Mutating a nanobody against a Cro/C1-type HTH DNA-binding domain-containing protein

Target, a Cro/C1-type HTH DNA-binding domain-containing protein: MDGMDIKIAISLNKLLVASKIFKKIDDKLDPIATSYNKIALDADIRKATVSDTFNSKSIPRSTTLILIVEAMGYKLYDFAKIYDSITNDEILEFEKSITKH

Starting nanobody, numbered sequentially along the chain: QVQLVESGGGLVQAGGSLRLSCAASGYISDSYIMGWYRQAPGKERELVAGILEVIDKTYYADSVKGRFTISRDNAKNTVYLQMNSLKPEDTAVYYCAAFKLLSFLPDYWGQGTQVTVSS

Computed backbone of the complex, before any changes:
């Protein structure tokens, strides 16, 4: 399994979750799918592209990745710092969570 | 396994200051959010301050902005909450918490430390 798509997904999910915990996004009104809609609108990309990237169903183009990160209000180096911190245990935990239905 | 242990709580007069400490035993990634929650009697537990060290982001509840400061000392594996200009409504049990950010719930909690602010 290519771990890069999973590390990208984990890093983006950590940024989104952090935004909701710090109340930068209204978490009372926003299920995960609604958050993808807001990101897609702000980034001017398809919702399916956002969803597939967050769920490790595809490897994003570099421009798509940058647009998603910026749409959440972060800089690319914020994503890079999170990405470099991802452990093998976190990869295994995420893989288990996405294979459940 | 991570254990979080709070200290520094106590009784203080309104207008005073306290510094809470949260020492972690075990690995705490820079990509975890470290946070301080509080719970007053009869109230729900609320997040008062948080820090995501790896990207230098902090959070403060509106009720504590300008009065409370969260900081992290990675060398000591410790998180601090400096509480200034304390008010009676700050009276609560204060809990340290850590998020791995794989869900919206903290993965680790401390036991809590009582802060009582008398008028």

Every structure and outcome below is a computed prediction, with no experiment to confirm it.

1. The first mutant is I55Y/L101Y. In the starting binder, I55 in CDR2 rests against target Y74, D78 and I82, and L101 in CDR3 lies against target K14. The change seems to hurt predicted binding badly, so the start remains the incumbent. Y55 hydrogen-bonds to target D78 and touches K81 but leaves Y74 and I82, while Y101 reaches target I10 as well as K14. The hydrogen bonds from binder S31 and the K100 backbone disappear. The larger rings may unseat the binder, though I can't tell which matters more.

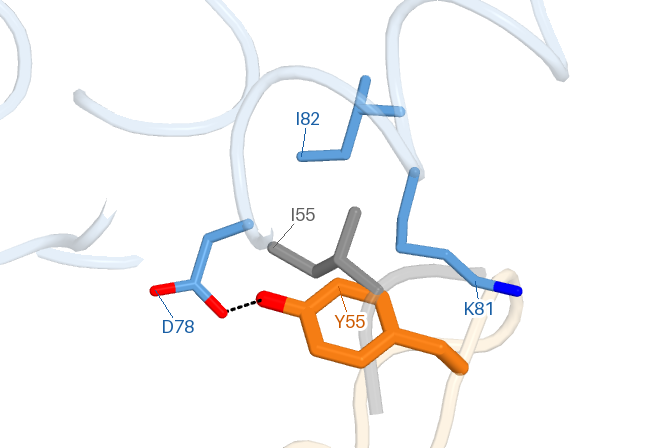
I55Y near target D78, K81 and I82, with the old binder laid onto the new pose, the old side chain gray, the new one orange and target residues blue. The close-ups each come from a single predicted structure, whose polar contacts are dashed; the text counts only contacts that most of the models share.

2. I55D alone puts an acid where the isoleucine meets target Y74, D78 and I82. The way I see it, this is a large loss for predicted binding, and it is dropped. The mutant has no reliable pose to read contacts from. Plausibly, a short carboxylate covers a partly hydrophobic patch poorly and is repelled by target D78.

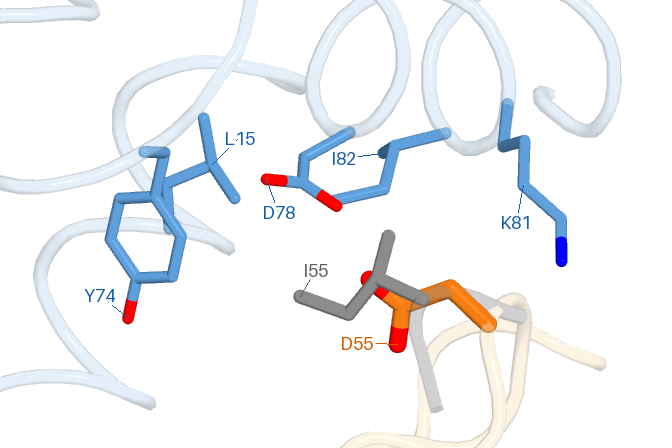
I55D with target L15, Y74, D78, K81 and I82.

3. S29G/D30V alters CDR1, where S29 only grazes target S85 and D30 has no lasting partner. What the pair does to predicted binding is strengthen it, making this the incumbent. G29 just brushes target E90 and V30 has no steady contact, but the pose shifts. Binder Y32 now meets target K14 and V17, and framework L47 meets target F22, while the hydrogen bonds from binder S31 and K100 are lost. The benefit may come from reseating the loop, and neither mutation can be credited separately.

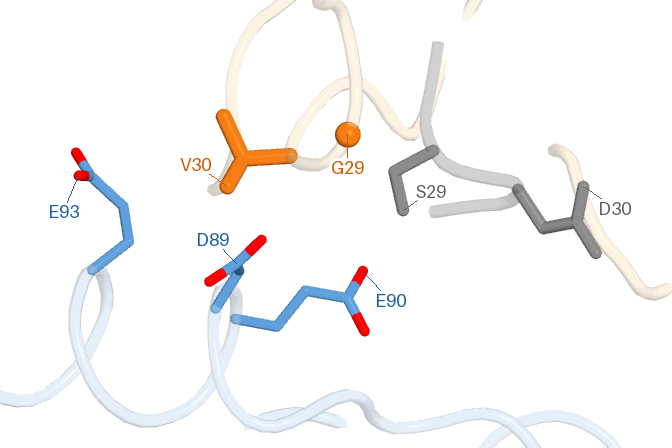
S29G/D30V near target D89, E90 and E93, with the old binder laid onto the new pose.

4. L101R replaces a leucine that now touches target K14 and E93. The binder carrying it roughly matches the incumbent in predicted binding, and leucine stays. R101 forms a salt bridge with target E93, while binder L102 takes over the contact with K14. It looks like an even trade, with a nearby acid accommodating the new charge.

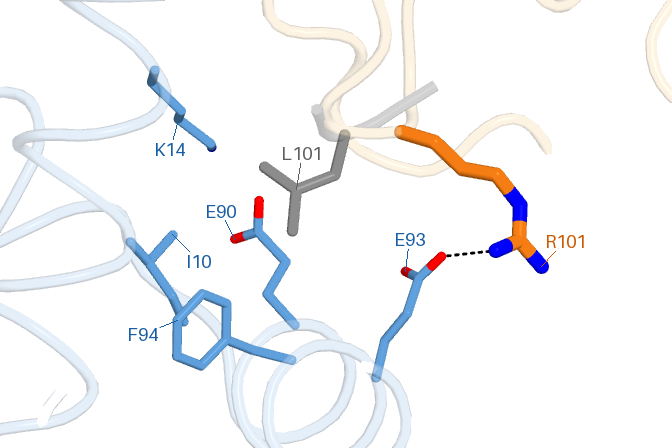
L101R with target I10, K14, E90, E93 and F94.

5. P106S removes a CDR3 proline that makes no consistent contact with the target. I classify this mutant as predicted affinity-enhancing, and it becomes the incumbent. S106 has no steady partner either, but the pose moves again. Binder S31 gains hydrogen bonds to target K14 and E90, and binder I33 returns to target I21, while the contacts that binder Y32 and L47 gained in mutant 3 lapse. Proline restricts the backbone, so its removal may let CDR3 settle differently.

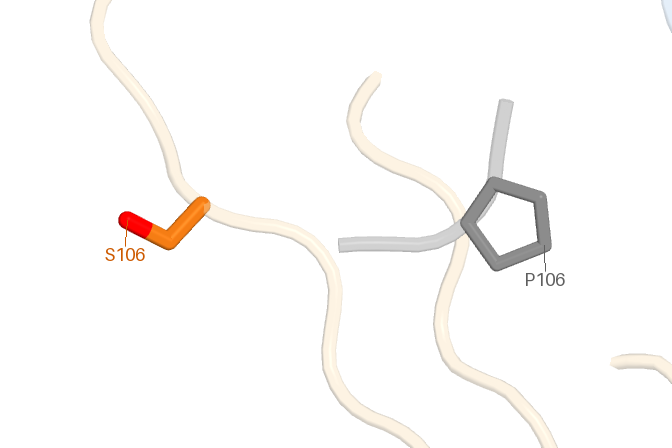
P106S with the old binder laid onto the new pose and no target residue near enough to draw.

6. In D56E/F104L, the original aspartate in CDR2 pairs with target K81, and the phenylalanine in CDR3 lies against target E90, E93 and F94. The change seems to do serious harm to modelled binding and is discarded. E56 keeps the salt bridge, but L104 has no steady contact. Binder S31 also loses its bond to target E90, although binder K100 gains a salt bridge with E93. I suspect the missing aromatic ring, but the pair doesn't isolate it.

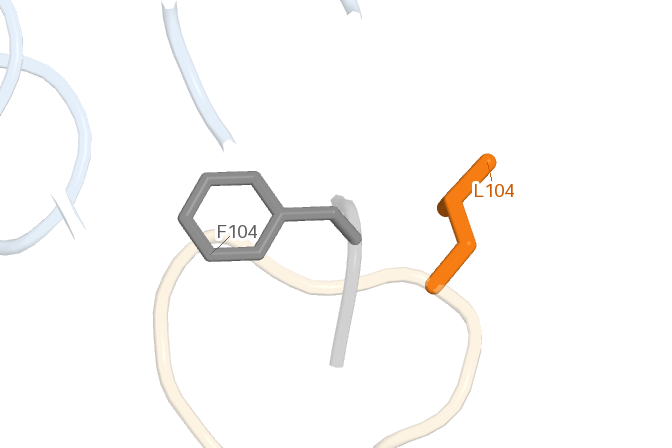
F104L with the old binder laid onto the new pose and no target residue near enough to draw.

7. T58A/F99L changes a CDR2 threonine with no regular target contact and a CDR3 phenylalanine that sits against target I21. As I read it, this is a gain for predicted binding, and both mutations carry forward. L99 still touches I21, and A58 still has no partner. The contacts don't explain the gain or reveal which mutation supplies it.

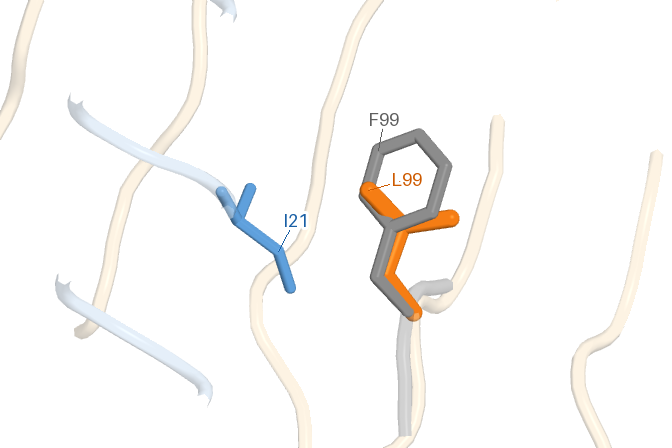
F99L beside target I21.

8. L52R puts a long, charged side chain in place of the CDR2 leucine that leans on target F22. What it does to computed binding is weaken it sharply, so the incumbent stands. R52 touches target A18 as well as F22 but forms no salt bridge. Binder I55 loses target K81, and the salt bridge from binder D62 to target K28 breaks. An unpaired charge against a hydrophobic surface is the likely cost.

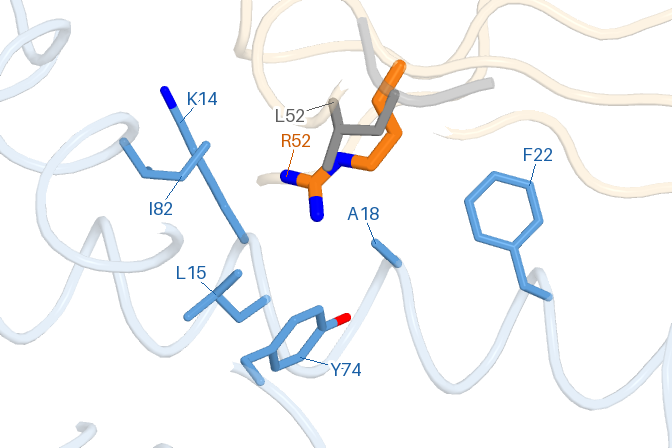
L52R among target K14, L15, A18, F22, Y74 and I82.

9. L52G/I55R removes that leucine from target F22 and replaces the isoleucine covering target Y74, D78, K81 and I82. This binder underperforms the incumbent in predicted binding and is set aside. G52 hardly reaches F22, and R55 exchanges the isoleucine's packing for a salt bridge with D78. The charge pair apparently fails to repay the hydrophobic contact lost across the two sites.

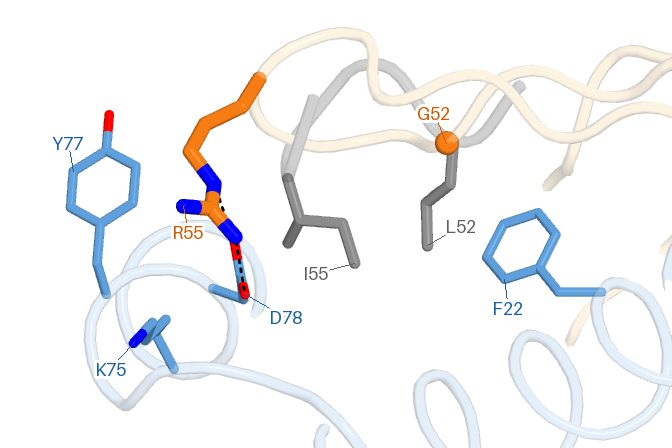
L52G/I55R near target F22, K75, Y77 and D78, with the old binder laid onto the new pose.

10. I33E/L101M changes two residues facing the same target helix: I33 in CDR1 touches target A18, I21 and F22, and L101 now touches target K14, V17 and A18. The predicted classification is strongly affinity-reducing, so neither is kept. M101 retains the leucine's partners, whereas E33 only skims I21, and binder I55 slips off target K81 and I82. Glutamate on a nonpolar patch is my main suspect, though methionine may contribute.

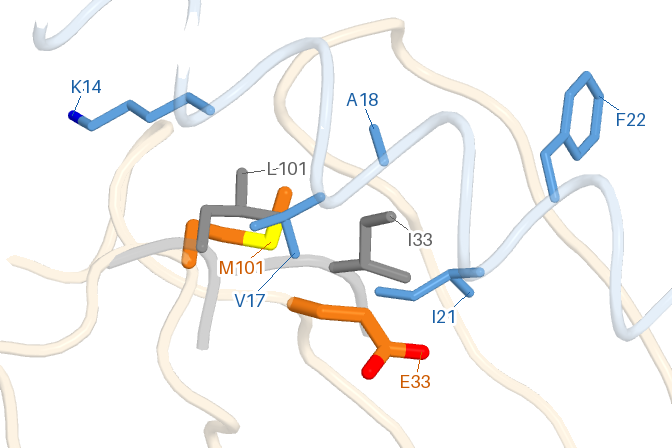
I33E/L101M with target K14, V17, A18, I21 and F22.

11. Y59S/K100V replaces a CDR2 tyrosine resting on target F22 and L29 and a CDR3 lysine in marginal contact with target V17 and I21. The change seems to hurt predicted binding and is not retained. S59 touches target F22 and I25 but no longer L29, and V100 merely brushes V17. Serine probably covers this hydrophobic area less well than a ring does, although the two effects aren't separated.

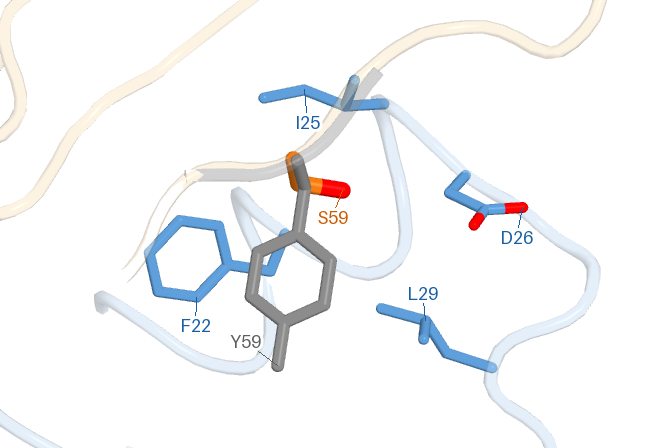
Y59S with target F22, I25, D26 and L29.

12. S31Y/L102G alters the serine that hydrogen-bonds to target K14 and E90 and the leucine lying against target I10 and K14. To my eye, it is a heavy loss for modelled binding, and the incumbent stays. Y31 loses those bonds and only grazes target K14 and S85, while G102 has no steady contact. Binder F104 also leaves target F94. Either mutation could be costly, since each removes a partner of K14.

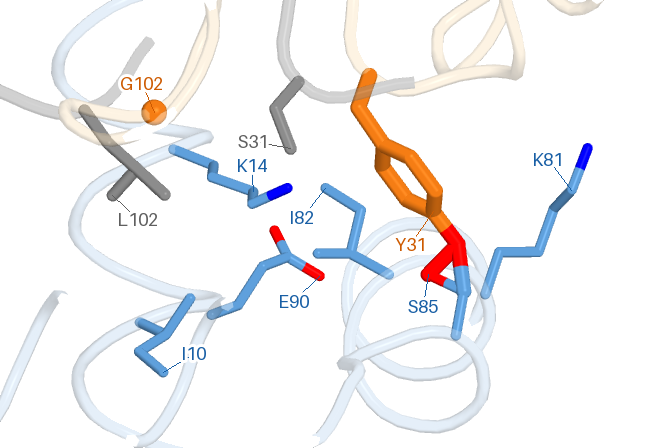
S31Y/L102G with target I10, K14, K81, I82, S85 and E90.

13. L101S changes only the leucine spanning target K14, V17 and A18. Its effect on predicted binding is to weaken it greatly, so it is dropped. S101 still touches K14 and V17 but loses A18, and new contacts elsewhere, such as binder V30 on target K14, don't compensate. A small polar group likely buries too little of this helix. The arginine tolerated in an earlier pose at least had a long side chain and a salt bridge.

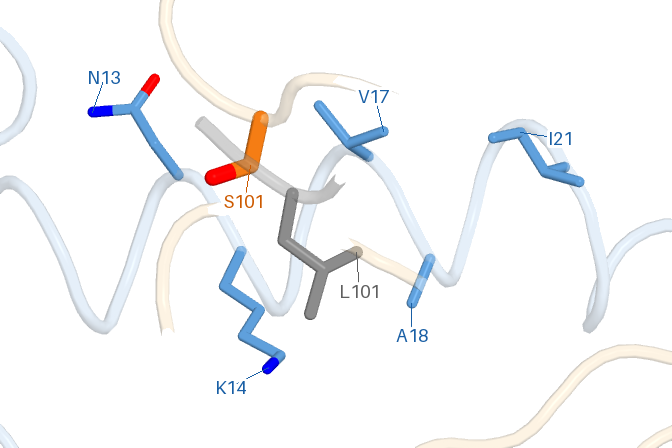
L101S with target N13, K14, V17, A18 and I21.

14. L99V/L101I swaps two leucines, the first on target I21 and the second on target K14, V17 and A18. The resulting binder falls far behind the incumbent in predicted binding and is discarded. V99 keeps I21, but I101 loses A18. The hydrogen bond from binder S31 to target K14 and the salt bridge from binder D62 to target K28 also go. Both replacements are hydrophobic but branch closer to the backbone, which suggests that shape matters at one or both sites.

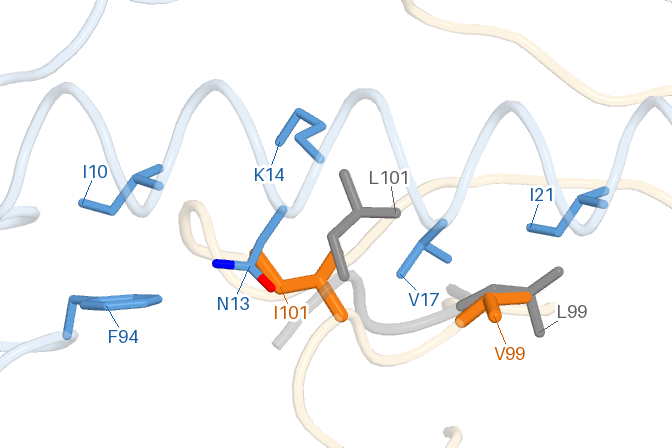
L99V/L101I near target I10, N13, K14, V17, I21 and F94, with the old binder laid onto the new pose.

15. L101W/L102I changes neighbouring leucines that together cover target I10, K14, V17 and A18. I class it as strongly affinity-reducing in the prediction, leaving the incumbent in place. W101 lies against target I10, K14, E90 and F94, giving up V17 and A18, and I102 moves to target F94 and S97. Binder F104 loses F94, and binder S31 loses its bond to K14. The bulky indole may force CDR3 to rearrange, though the isoleucine could share the responsibility.

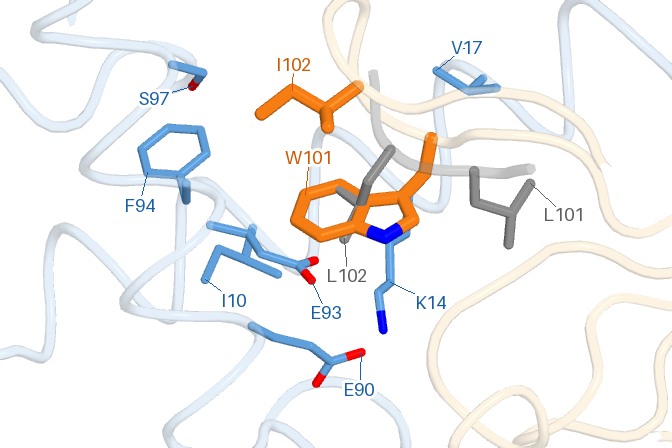
L101W/L102I with target I10, K14, V17, E90, E93, F94 and S97.

16. L52A trims the leucine on target F22 to a methyl group. The change seems to hurt expected binding, though less than L52R does, and leucine is kept. A52 still touches F22, while binder I55 moves onto F22 and off target K81 and I82. My inference is that leucine's bulk both covers the ring and helps keep I55 in position.

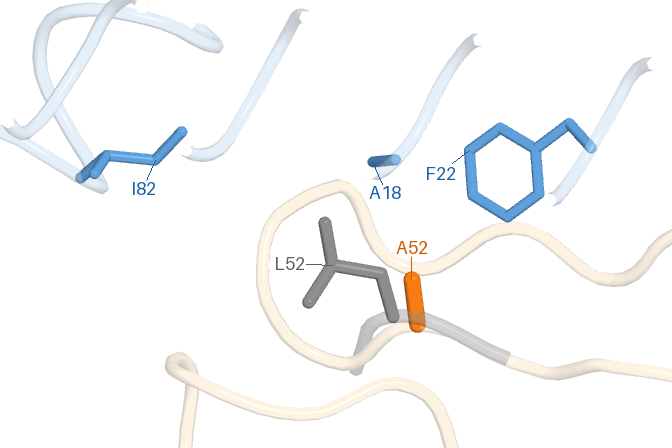
L52A with target A18, F22 and I82.

17. I33Y/K57F introduces rings where I33 meets target A18, I21 and F22 and where K57, in CDR2, lies along target F22 and Y74. The way I see it, this is a large loss for predicted binding, and it is not adopted. Y33 loses A18 and F57 loses Y74. Binder Y59 also leaves target L29, and binder D62 loses its salt bridge. The added rings may crowd F22, but their individual effects are unknown.

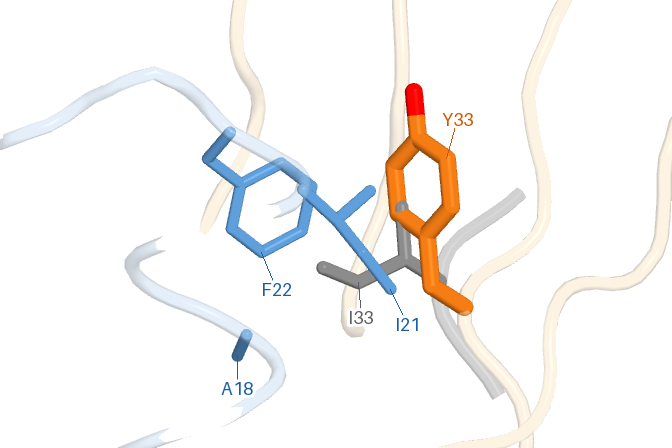
I33Y with target A18, I21 and F22.

The best design overall is mutant 7, which carries S29G/D30V/T58A/F99L/P106S, has a confidently modelled interface and is predicted to bind far better than the start: QVQLVESGGGLVQAGGSLRLSCAASGYIGVSYIMGWYRQAPGKERELVAGILEVIDKAYYADSVKGRFTISRDNAKNTVYLQMNSLKPEDTAVYYCAALKLLSFLSDYWGQGTQVTVSS

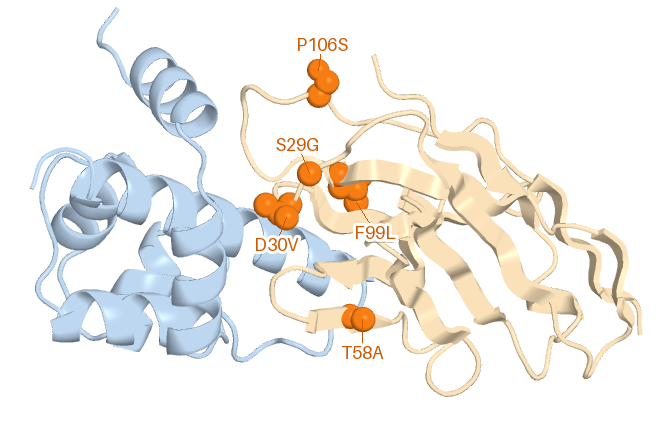
The whole final complex, with the target pale blue, the binder pale orange and the side chains that differ from the start as orange spheres.

The predictions favor well-fitted hydrophobic side chains along the target helix bearing K14, V17, A18, I21 and F22. On the binder, that means I33 and leucines at 52, 99, 101 and 102, with I55 covering the nearby target patch of Y74, D78, K81 and I82. Single mutations support L52, I55 and L101, while the case for the others rests on pairs and contacts.

Around that core, they favor keeping the binder's aromatic Y59 on target F22 and L29, its aromatic F104 on target E93 and F94, and its small, polar S31 bonded to target K14 and E90. Framework D62 and K65 add salt bridges to target K28 and D26 respectively, though neither is tested by mutation. Loop positions with little target contact are also worth varying, since the gains from S29G/D30V and P106S come with shifts in pose.

What the predictions argue against is putting charge at binder positions 33, 52 or 55, shrinking 52 or 101, and adding large rings to the aliphatic core. A new hydrogen bond or salt bridge brings no predicted gain in the mutants where it replaces hydrophobic packing.